# Designing an Antibody Surface for a Basic, Tyrosine-Rich Helical Site

The target is a winged helix-turn-helix domain-containing protein, a member of a fold family best known for binding DNA. The site considered here poses a mixed chemical problem. One part is a loop crowded with lysine and arginine, whose charges must be matched or left in water. Beside it lie helices that display tyrosines, a leucine or two, a threonine and a histidine, a surface that is partly greasy and partly polar. A binder has to satisfy both characters at once.

The binder is an antibody Fv, with a heavy chain (HC) and a light chain (LC). Residues are numbered sequentially along each chain shown.

Target sequence: MEFIKPRRKITYKERIQQIGELLNKYGEVSQIDLFKKWQITPHYIRTLLLYAKQVYTYAEYDEENGVLYIPERKQKGEASNE

Starting design: VH: QVQLVQSGAEVKKPGSSVKVSCKASGGTFRNYAISWVRQAPGQGLEWMGGIDIGYGETNYAQKFQGRVTITADESTSTAYMELSSLRSEDTAVYYCARSEDDEDIKFDIWGQGTMVTVSS VL: DIQMTQSPSTLSASVGDRVTITCRASRDIQFYLAWYQQKPGKAPKLLIYLASTLQSGVPSRFSGSGSGTEFTLTISSLQPDDFATYYCQQVDDDDDWTFGGGTKVEIK

The two are predicted to dock like this:
């Protein structure tokens, strides 16, 4: 598969900001979602999610599933279903 | 293994120009951003500008705007920095440094440096 | 234009000492700061990026902390190989990636 660069560079700062927007809007953001959105390497996405965790201190990172999420929103939802 | 190898030392007269080369080996040159950083004797590091190879975008520090030209040749995996209207205060070691296009937050690979001496 | 102020400019220390170097930005740069080590006659070497992330192959005695305008590089137990000059660099401003003035760590 040939990698085609975007017409305009998306900066690291902008990617962290967009992760925050998705995190706050949906309560989580996954590695798969970001791959579909940006078509950048999985390694780079993982690096971005780990740094986003440092910036958005209310979030946690699920390494096994590659998901950055807000525990209060997930735990509250799960308790409601039980 | 990625390496950056720079051209050799140069001695120049005031008012002339110098063009320093930075040849990359290993990796995928198209994915690099190459920056140029200089260091006058006994002084600190000073960023001059850089080029995003795959995007063809150049950025120059305001101090060097109009005197510096940064280019790249993908066929030879080589970046160039040309500094014109040289003065004695341009005497410095000139480094090239790489960041990968998608991680433009660090310079993880550096060239060995090129000494440029400007004297009459 | 972001100015980076490093302190101290020179530091004398002995092997085994805990060394702390600070870097102050003239405005909030969040986490967009890197630390480099430079020995005489050599190119700089990346130590830390994004304020606290250790570059691969860099010894764990090096650590970074801080955000916003105040940043710290710490060497937990100084080794003979660590006598060098250290530079911070901000990478928040896309057009002006400025370095601090440097901190020279000398043998006491």
């Amino acid at each position: 598969m040939e990698f085609i660069k975007p017409r305009r560079k998306i900066t690291y700062k902008e990617r962290i900001q967009q992760i925050g927007e998705l995190l706050n809007k949906y309560g989580e953001v996954s590695q798969i979602d970001l791959f579909k959105k940006w078509q950048i390497t999985p390694h780079y996405i993982r690096t971005l999610l780990l740094y986003a965790k440092q910036v958005y201190t209310y979030a946690e990172y699920d390494e096994e599933n590659g998901v950055l999420y807000i525990p209060e929103r997930k735990q509250k939802g799960e308790a409601s279903n039980e | 293994q990625v390496q950056l190898v720079q051209s050799g030392a140069e001695v120049k007269k005031p008012g002339s120009s110098v063009k320093v080369s930075c040849k990359a080996s290993g990796g995928t040159f198209r994915n690099y951003a190459i920056s140029w950083v200089r260091q006058a004797p006994g002084q600190g590091l000073e960023w001059m500008g850089g080029i995003d190879i795959g995007y063809g975008e150049t950025n120059y520090a305001q101090k060097f705007q109009g005197r510096v030209t940064i280019t790249a040749d993908e066929s030879t995996s080589t970046a160039y920095m040309e500094l014109s209207s040289l003065r004695s205060e341009d005497t410095a070691v000139y480094y090239c440094a790489r960041s990968e296009d998608d991680e433009d937050i660090k310079f993880d690979i550096w060239g060995q440096g090129t000494m440029v001496t400007v004297s009459s | 234009d972001i100015q980076m102020t490093q302190s101290p400019s020179t530091l004398s220390a002995s092997v085994g000492d805990r060394v702390t170097i600070t870097c102050r930005a003239s405005r909030d740069i969040q986490f967009y700061l890197a630390w480099y080590q430079q020995k005489p006659g050599k190119a700089p070497k990346l130590l830390i990026y994004l304020a606290s992330t250790l570059q691969s192959g860099v010894p764990s005695r090096f650590s970074g902390s801080g955000s916003g305008t105040e940043f710290t590089l710490t060497i937990s137990s100084l080794q003979p190989d660590d006598f060098a000059t250290y530079y911070c660099q901000q990478v928040d401003d896309d057009d002006d990636w400025t370095f601090g003035g440097g901190t020279k760590v000398e043998i006491k």

The basic loop runs through target Lys5, Arg7, Arg8 and Lys9, and the helices present target Tyr12, Lys13, His43, Tyr44, Thr47 and Tyr51. Every structure here is a model, and whether a substitution helps, harms or leaves binding alone is a computed judgment, not a measurement. The starting design has no placement on the target that the model is sure of, so its contacts cannot be described.

## Trial 1: HC Tyr55Gly and LC Phe31Leu

The first trial starts from the starting design, which serves as the current lead. HC Tyr55, in CDR-H2, becomes glycine, and LC Phe31, in CDR-L1, becomes leucine. What either aromatic residue touches is unknown.

The variant ranks lower, so the starting design remains the current lead. No reliable placement emerges for the new residues either. Both substitutions remove an aromatic ring, which may cost contact area, but the model shows no contacts to confirm this.

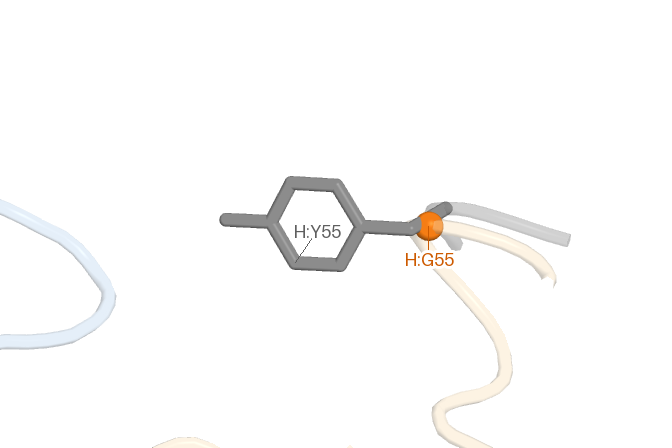
HC Tyr55Gly, with the old side chain in gray and the new one in orange; target residues would be blue, but none is close enough to be drawn. In every panel, a dashed line is a polar contact in that particular model; a bond that most other predictions lack is treated as absent in the text.

## Trial 2: HC Asp102Gln and HC Lys106Ala

Both substitutions fall in CDR-H3, where an acid becomes a neutral amide and a lysine becomes a small, uncharged alanine. The old contacts are again unknown.

The predicted effect is positive, and this variant becomes the current lead. The model now settles on a placement. HC Gln102 lies against target Phe3, and its backbone hydrogen-bonds to target Arg15, while HC Ala106 has no lasting contact. Removing a lysine from a loop that faces a basic surface may ease repulsion, but the two changes came together and neither can be credited alone.

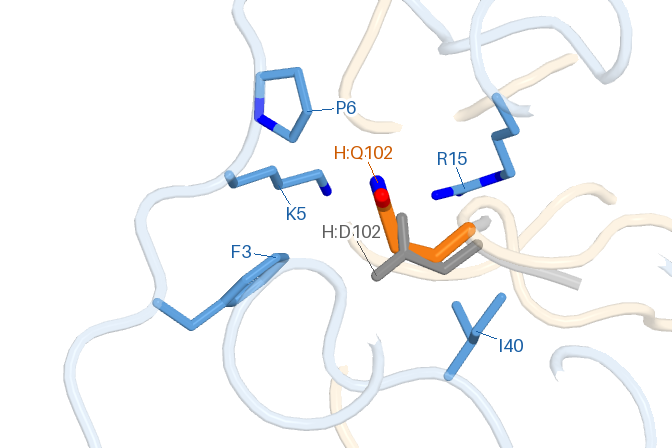
HC Asp102Gln near target Phe3, Lys5, Pro6, Arg15 and Ile40, with the old binder laid onto the new pose.

## Trial 3: HC Gly54Ala and HC Tyr55Phe

These neighbors sit in CDR-H2. In the current lead, HC Gly54 only grazes target Lys5. HC Tyr55 lies across target Lys5, Arg7, Arg8 and Lys9, and its side chain hydrogen-bonds to the backbone of target Pro6.

The variant is expected to be a much weaker binder and is set aside. The model no longer places either residue with confidence. Phenylalanine keeps the ring but lacks the hydroxyl, so the lost hydrogen bond may matter; the added methyl at position 54 could contribute too.

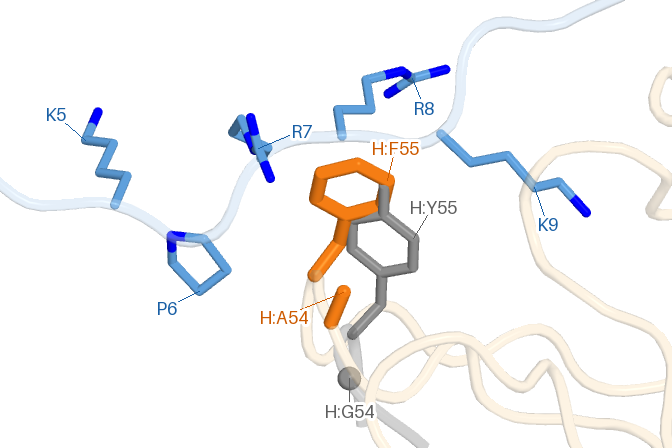
HC Gly54Ala and Tyr55Phe beside target Lys5, Pro6, Arg7, Arg8 and Lys9.

## Trial 4: HC Glu103Arg and LC Leu50Gly

HC Glu103, in CDR-H3, rests against target Ile40, Thr41 and Tyr44, and hydrogen-bonds to both the backbone and the side chain of Thr41. LC Leu50, in CDR-L2, covers part of target Tyr44. The first becomes a long, positively charged residue, and the second loses its side chain.

This pair ranks far worse, and the current lead is unchanged. Neither new residue has a trustworthy placement. Adding positive charge against a basic target, while emptying a greasy contact, plausibly hurts, though the shares cannot be separated.

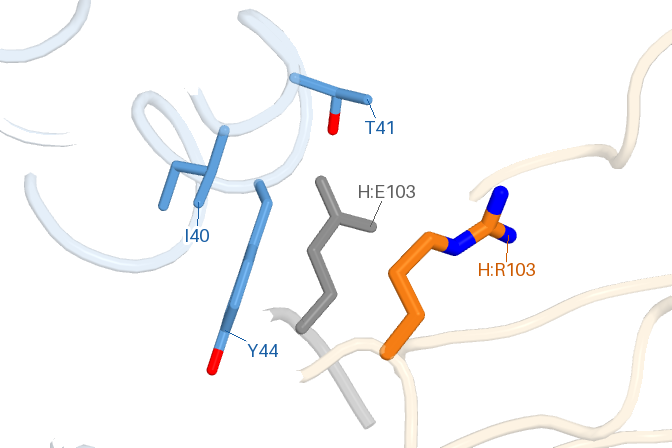
HC Glu103Arg near target Ile40, Thr41 and Tyr44, with the variant laid onto the earlier design's pose.

## Trial 5: HC Arg30Tyr and HC Asp52Glu

HC Arg30, in CDR-H1, makes a backbone hydrogen bond to target Lys5 even though its own positive charge sits close to that lysine. HC Asp52, in CDR-H2, forms a salt bridge with target Lys9. The substitutions remove the first charge and lengthen the second acid by one carbon.

The predicted effect is negative, so the variant is not carried forward. Its contacts are not resolved with confidence. Glutamate keeps the charge, so the longer side chain may simply fit less well, but the tyrosine could equally be responsible.

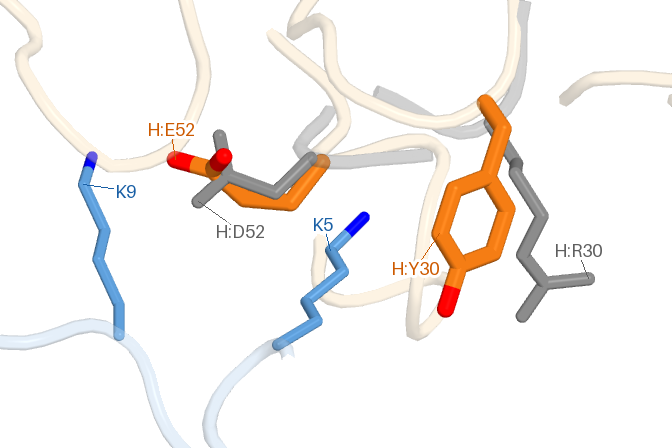
HC Arg30Tyr and Asp52Glu near target Lys5 and Lys9, with the variant laid onto the earlier design's pose.

## Trial 6: LC Asp96Pro

LC Asp96 lies in CDR-L3 and has no lasting contact with the target. Proline replaces it, removing a charge and stiffening the backbone.

The variant ranks higher and becomes the current lead. LC Pro96 does not touch the target either. The change shows up elsewhere: LC Phe31 now lies against target Tyr12, Tyr44 and Leu48, while LC Gln30 gives up a hydrogen bond to Tyr12. The benefit therefore looks indirect, perhaps through the shape of the loop.

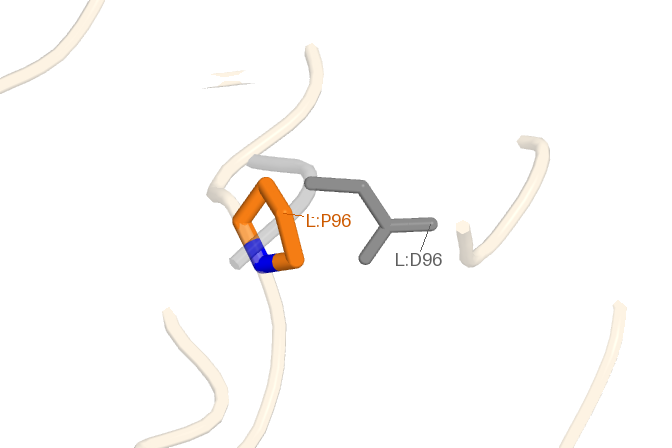
LC Asp96Pro, with no target residue close enough to be drawn.

## Trial 7: LC Gln30Gly and LC Tyr32Trp

Both positions are in CDR-L1. LC Gln30 rests on target Tyr12 and Tyr51. LC Tyr32 sits against target Tyr12 and Tyr44, with a hydrogen bond to Tyr44. One substitution removes a side chain; the other installs a larger aromatic.

This combination is expected to be a stronger binder, and it takes over as the current lead. LC Trp32 keeps the earlier contacts, including the hydrogen bond, and extends to target Leu48 and Tyr51. LC Gly30 just brushes Tyr51. LC Phe31 leaves Tyr12, Tyr44 and Leu48, while LC Leu50 gains target Thr47 and LC Asp92 engages Tyr12. The broader ring probably suits this tyrosine-rich surface, although the glycine may help make room.

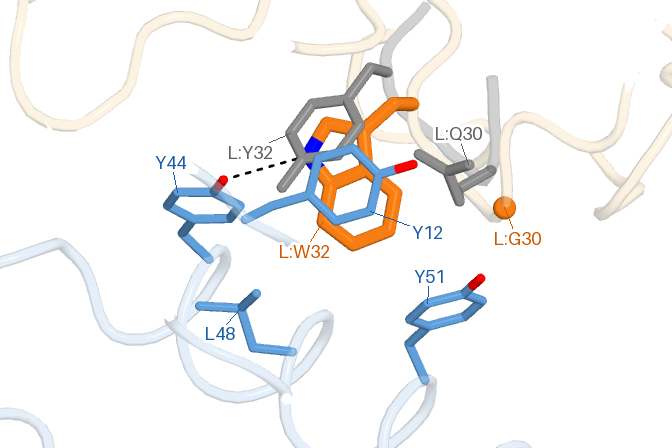
LC Gln30Gly and Tyr32Trp among target Tyr12, Tyr44, Leu48 and Tyr51.

## Trial 8: LC Thr53Ile

LC Thr53, in CDR-L2, rests against target His43. Isoleucine is bulkier and has no hydroxyl.

The variant ranks far lower, and the current lead stands. LC Ile53 keeps no steady contact, and the whole binder shifts on the target. On the heavy chain, the hydrogen bond from Asn31 to target Lys5 and the one from the backbone of Gln102 to target Arg15 both disappear. A bulkier, purely greasy side chain may be a poor match for the polar histidine.

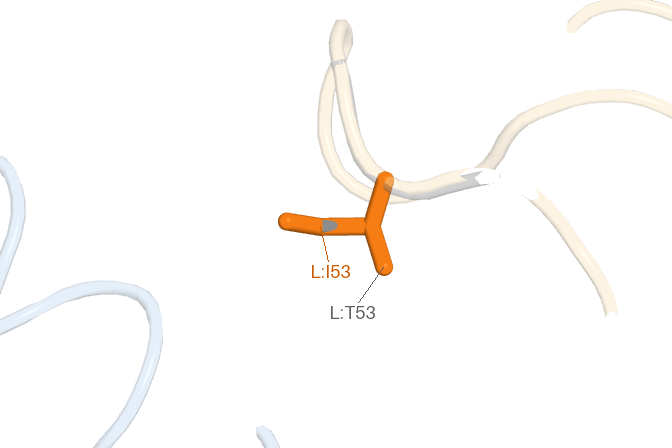
LC Thr53Ile, with the old binder laid onto the new pose and no target residue close enough to be drawn.

## Trial 9: LC Asp92Pro

LC Asp92, in CDR-L3, touches target Tyr12 and hydrogen-bonds to it. Proline removes both the charge and the hydrogen-bonding side chain.

The variant ranks about level with the current lead, which is retained. LC Pro92 has only a slight touch on Tyr12, and LC Asp94 loses its salt bridge with target Lys13. In exchange, LC Thr53 hydrogen-bonds to target His43 and LC Asp93 to target Thr11. These gains may roughly offset the losses.

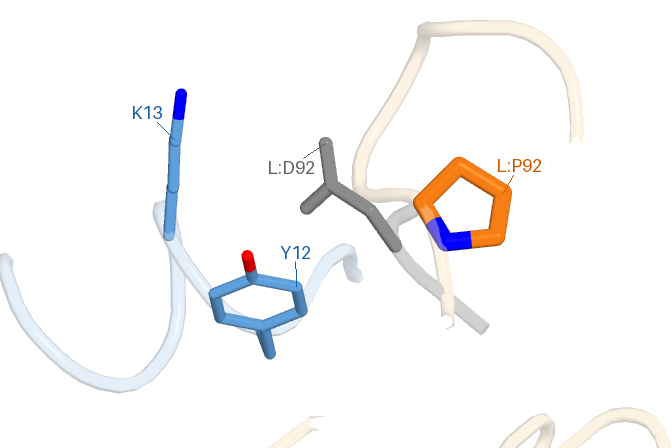
LC Asp92Pro near target Tyr12 and Lys13.

## Trial 10: HC Tyr55Ser and LC Leu50Ser

HC Tyr55 still spans target Lys5, Arg7, Arg8 and Lys9 and bonds to the backbone of Pro6. LC Leu50 covers target Tyr44 and Thr47. Serine, small and polar, replaces both.

The pair ranks worse and is dropped. HC Ser55 holds no steady contact, and LC Ser50 makes only marginal ones with target His43 and Thr47. Salt bridges from HC Asp52 to target Lys9 and from HC Asp101 to target Lys5 also vanish. Serine is probably too small to replace either side chain, but the two effects are not separated.

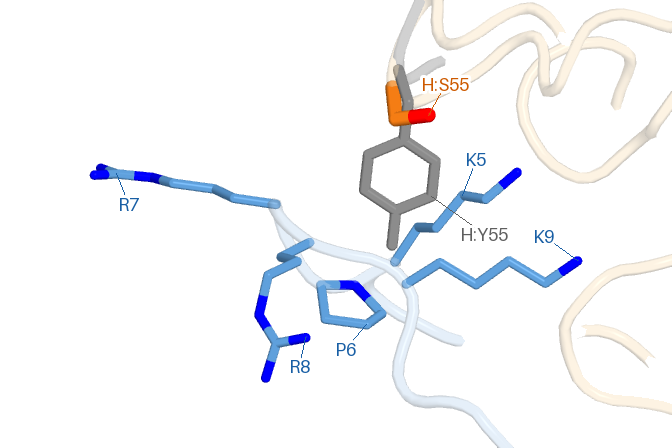
HC Tyr55Ser near target Lys5, Pro6, Arg7, Arg8 and Lys9.

## Trial 11: LC Leu50Val and LC Asp93His

LC Leu50 again covers target Tyr44 and Thr47. LC Asp93, in CDR-L3, sits against target Thr11 and Tyr12, and its side chain hydrogen-bonds to the backbone of Tyr12. Valine is a slightly shorter greasy residue; histidine replaces an acid with a ring.

The predicted effect is strongly negative, leaving the current lead in place. The model loses a confident placement for both residues. Giving up an acid beside a basic region may be costly, yet the valine cannot be ruled out as the cause.

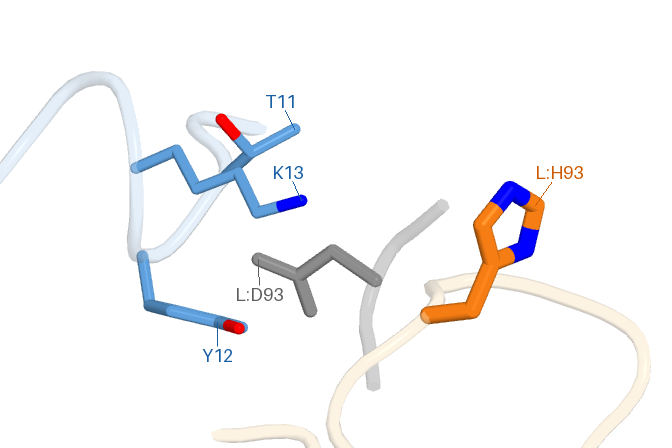
LC Asp93His near target Thr11, Tyr12 and Lys13, with the variant laid onto the earlier design's pose.

## Trial 12: LC Leu50Ile and LC Asp92Phe

LC Leu50 contacts target Tyr44 and Thr47, and LC Asp92 contacts and hydrogen-bonds to target Tyr12. Isoleucine moves the branch point of the greasy side chain, while phenylalanine trades a small acid for a bulky ring.

This variant ranks far worse than the current lead. Yet LC Ile50 touches the same two residues, and LC Phe92 stays against Tyr12 with a hydrogen bond from its backbone. LC Thr53 even gains one to target His43. The contacts do not explain the drop.

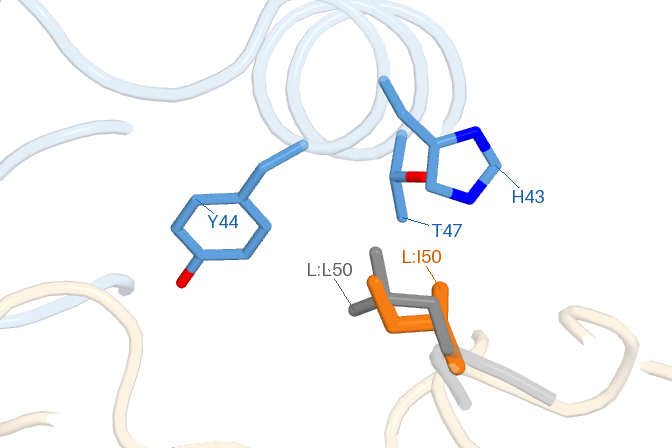
LC Leu50Ile near target His43, Tyr44 and Thr47.

## Trial 13: HC Asp104Trp and LC Leu50His

HC Asp104, in CDR-H3, forms a salt bridge with target Lys9. LC Leu50 holds its place on target Tyr44 and Thr47. The substitutions exchange an acid for a large aromatic and a greasy residue for a polar ring.

A weaker binder is predicted, so the current lead continues. HC Trp104 still lies against Lys9 but without the salt bridge, and LC His50 touches the same residues as leucine did. New hydrogen bonds from LC Asp28 to target Tyr51 and LC Ser67 to target Gln54 accompany the loss of those from HC Asn31 and the HC Gln102 backbone. The missing charge pair is a plausible cause, not a proven one.

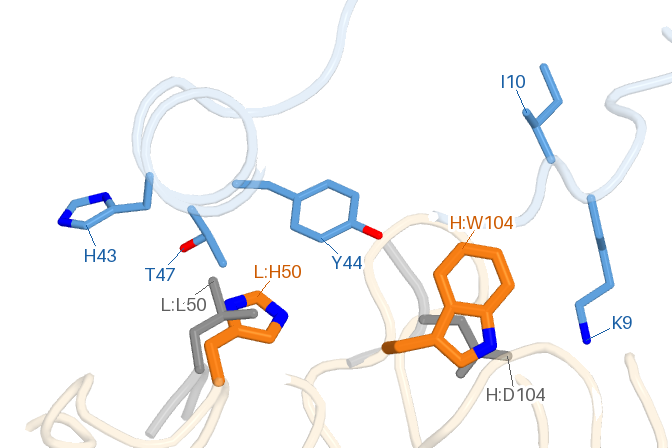
HC Asp104Trp and LC Leu50His near target Lys9, Ile10, His43, Tyr44 and Thr47.

## Trial 14: LC Tyr49Gln

LC Tyr49 is a framework residue that makes only light contact with target His43. Glutamine is polar and lacks the ring.

The variant ranks lower and is not kept. LC Gln49 has no steady contact, and HC Asp104 no longer rests against target Lys9. LC Trp32 gains target Thr47 and LC Thr53 hydrogen-bonds to His43, but LC Arg27 brings a like charge near target Lys13. Losing the aromatic ring may weaken the support around His43.

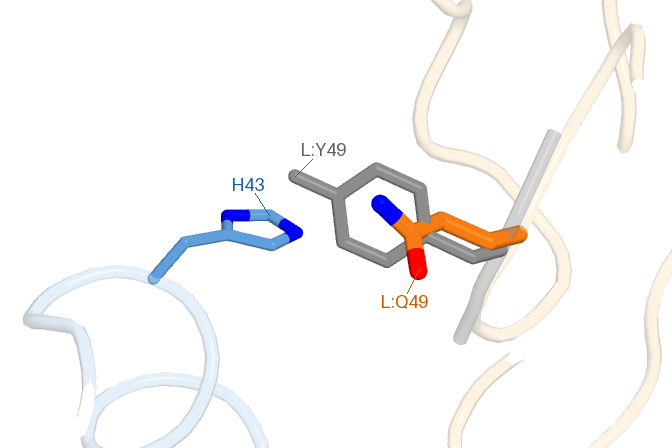
LC Tyr49Gln near target His43.

## Trial 15: LC Phe31Asn and LC Trp32Leu

In CDR-L1, LC Phe31 lies against target Thr47, Leu50, Tyr51 and Gln54. LC Trp32 covers target Tyr12, Tyr44, Leu48 and Tyr51 and hydrogen-bonds to Tyr44. Both aromatics are replaced, one by a polar residue and one by a smaller greasy one.

The result ranks far lower, and the current lead holds. LC Asn31 makes a hydrogen bond to Tyr12, but LC Leu32 reaches only Tyr12. LC Asp93 gains hydrogen bonds to target Thr11 and the backbone of Lys13, while LC Asp92 loses Tyr12. The likely cost is the aromatic surface lost across the helices, with the two positions' shares unresolved.

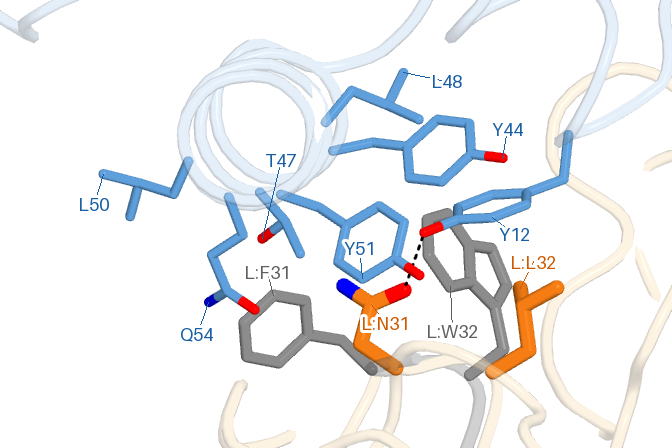
LC Phe31Asn and Trp32Leu near target Tyr12, Tyr44, Thr47, Leu48, Leu50, Tyr51 and Gln54.

## Trial 16: LC Asp92Gly

LC Asp92, with its contact and hydrogen bond to target Tyr12, is now reduced to glycine, which has no side chain.

The variant ranks roughly equal to the current lead, which is kept. LC Gly92 has only a faint contact with Tyr12, and LC Asp94 no longer rests against target Lys13. LC Asp28 gains a hydrogen bond to target Tyr51 and LC Thr53 one to His43. As with proline here, compensation by neighboring residues may explain the small effect.

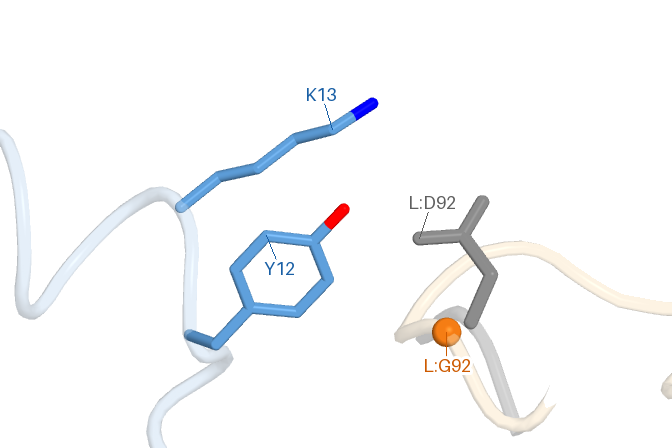
LC Asp92Gly near target Tyr12 and Lys13.

## Trial 17: HC Arg30Asp and LC Leu50Phe

HC Arg30 now has only a glancing contact with target Lys5, and LC Leu50 covers target Tyr44 and Thr47. The substitutions reverse a charge and enlarge a greasy side chain.

The predicted effect is negative, and the current lead is unchanged. HC Asp30 makes a backbone hydrogen bond to Lys5, and LC Phe50 adds target His43 to its contacts. However, HC Asp52 loses its salt bridge with target Lys9, HC Tyr55 loses its hydrogen bond to Pro6, and HC Asp104 moves off Lys9. The local gains may be outweighed by this loosening at the basic loop.

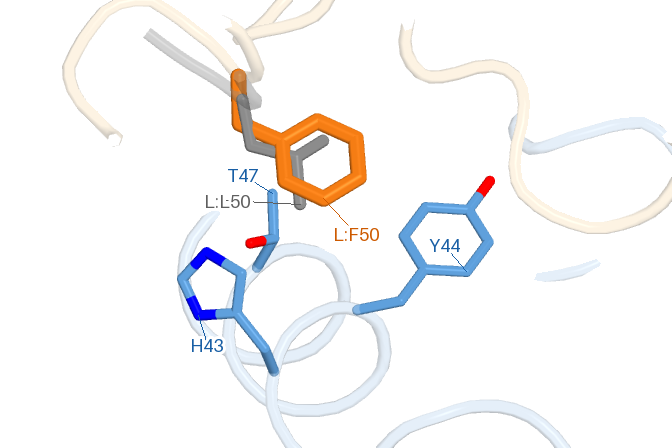
LC Leu50Phe near target His43, Tyr44 and Thr47.

## The Best Design

The overall best is the variant from Trial 7. It carries HC Asp102Gln and Lys106Ala, and LC Gln30Gly, Tyr32Trp and Asp96Pro. It ranks far better than the starting design, and its modelled interface is held with moderate confidence.

Final design: VH: QVQLVQSGAEVKKPGSSVKVSCKASGGTFRNYAISWVRQAPGQGLEWMGGIDIGYGETNYAQKFQGRVTITADESTSTAYMELSSLRSEDTAVYYCARSEDQEDIAFDIWGQGTMVTVSS VL: DIQMTQSPSTLSASVGDRVTITCRASRDIGFWLAWYQQKPGKAPKLLIYLASTLQSGVPSRFSGSGSGTEFTLTISSLQPDDFATYYCQQVDDDDPWTFGGGTKVEIK

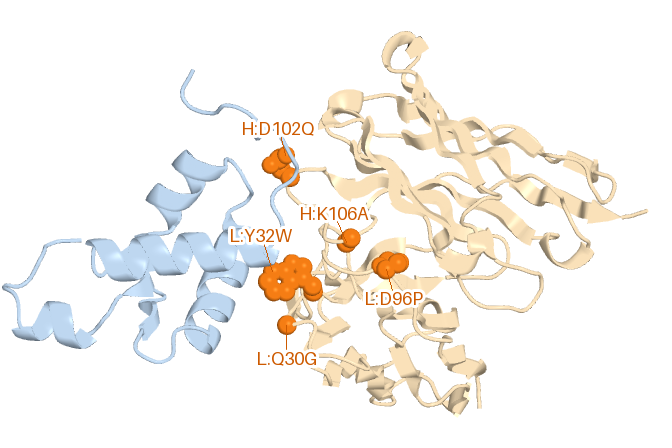
The whole final complex, with the target in pale blue, the binder in pale orange, and the side chains that differ from the start as orange spheres.

## What This Target Wants from a Binder

At the basic loop, the predictions favor a tyrosine at HC 55, where the ring covers target Lys5, Arg7, Arg8 and Lys9 and the hydroxyl can reach Pro6. Glycine, phenylalanine and serine all rank lower there, though always alongside another substitution. Acids suit the surrounding lysines: HC Asp52 and Asp104 pair with Lys9, HC Asp101 with Lys5, and LC Asp94 with Lys13. HC Glu103 serves differently, through hydrogen bonds to Thr41. Asp101 and Asp94 are never substituted, so their value is inferred from contacts alone.

On the helices, the predictions favor aromatic residues at LC 31 and 32, with tryptophan at 32 spanning Tyr12, Tyr44, Leu48 and Tyr51. LC 50 appears to want leucine: glycine, serine, valine, isoleucine, histidine and phenylalanine all appear in lower-ranking variants, but each is paired with another change. LC Thr53 and Tyr49 have clearer support near His43, because replacing either one alone ranks worse.

Not every contact is essential. LC Asp92 tolerates proline or glycine with little predicted change, while phenylalanine appears only in a much poorer pair. Nor must a useful residue touch the target, as LC Pro96 shows.

The predictions advise against adding positive charge near the basic loop, trimming the aromatic residues over the helices, and putting a bulky greasy side chain at LC 53. Where substitutions were made together, testing each one alone would be the natural way to settle which matters.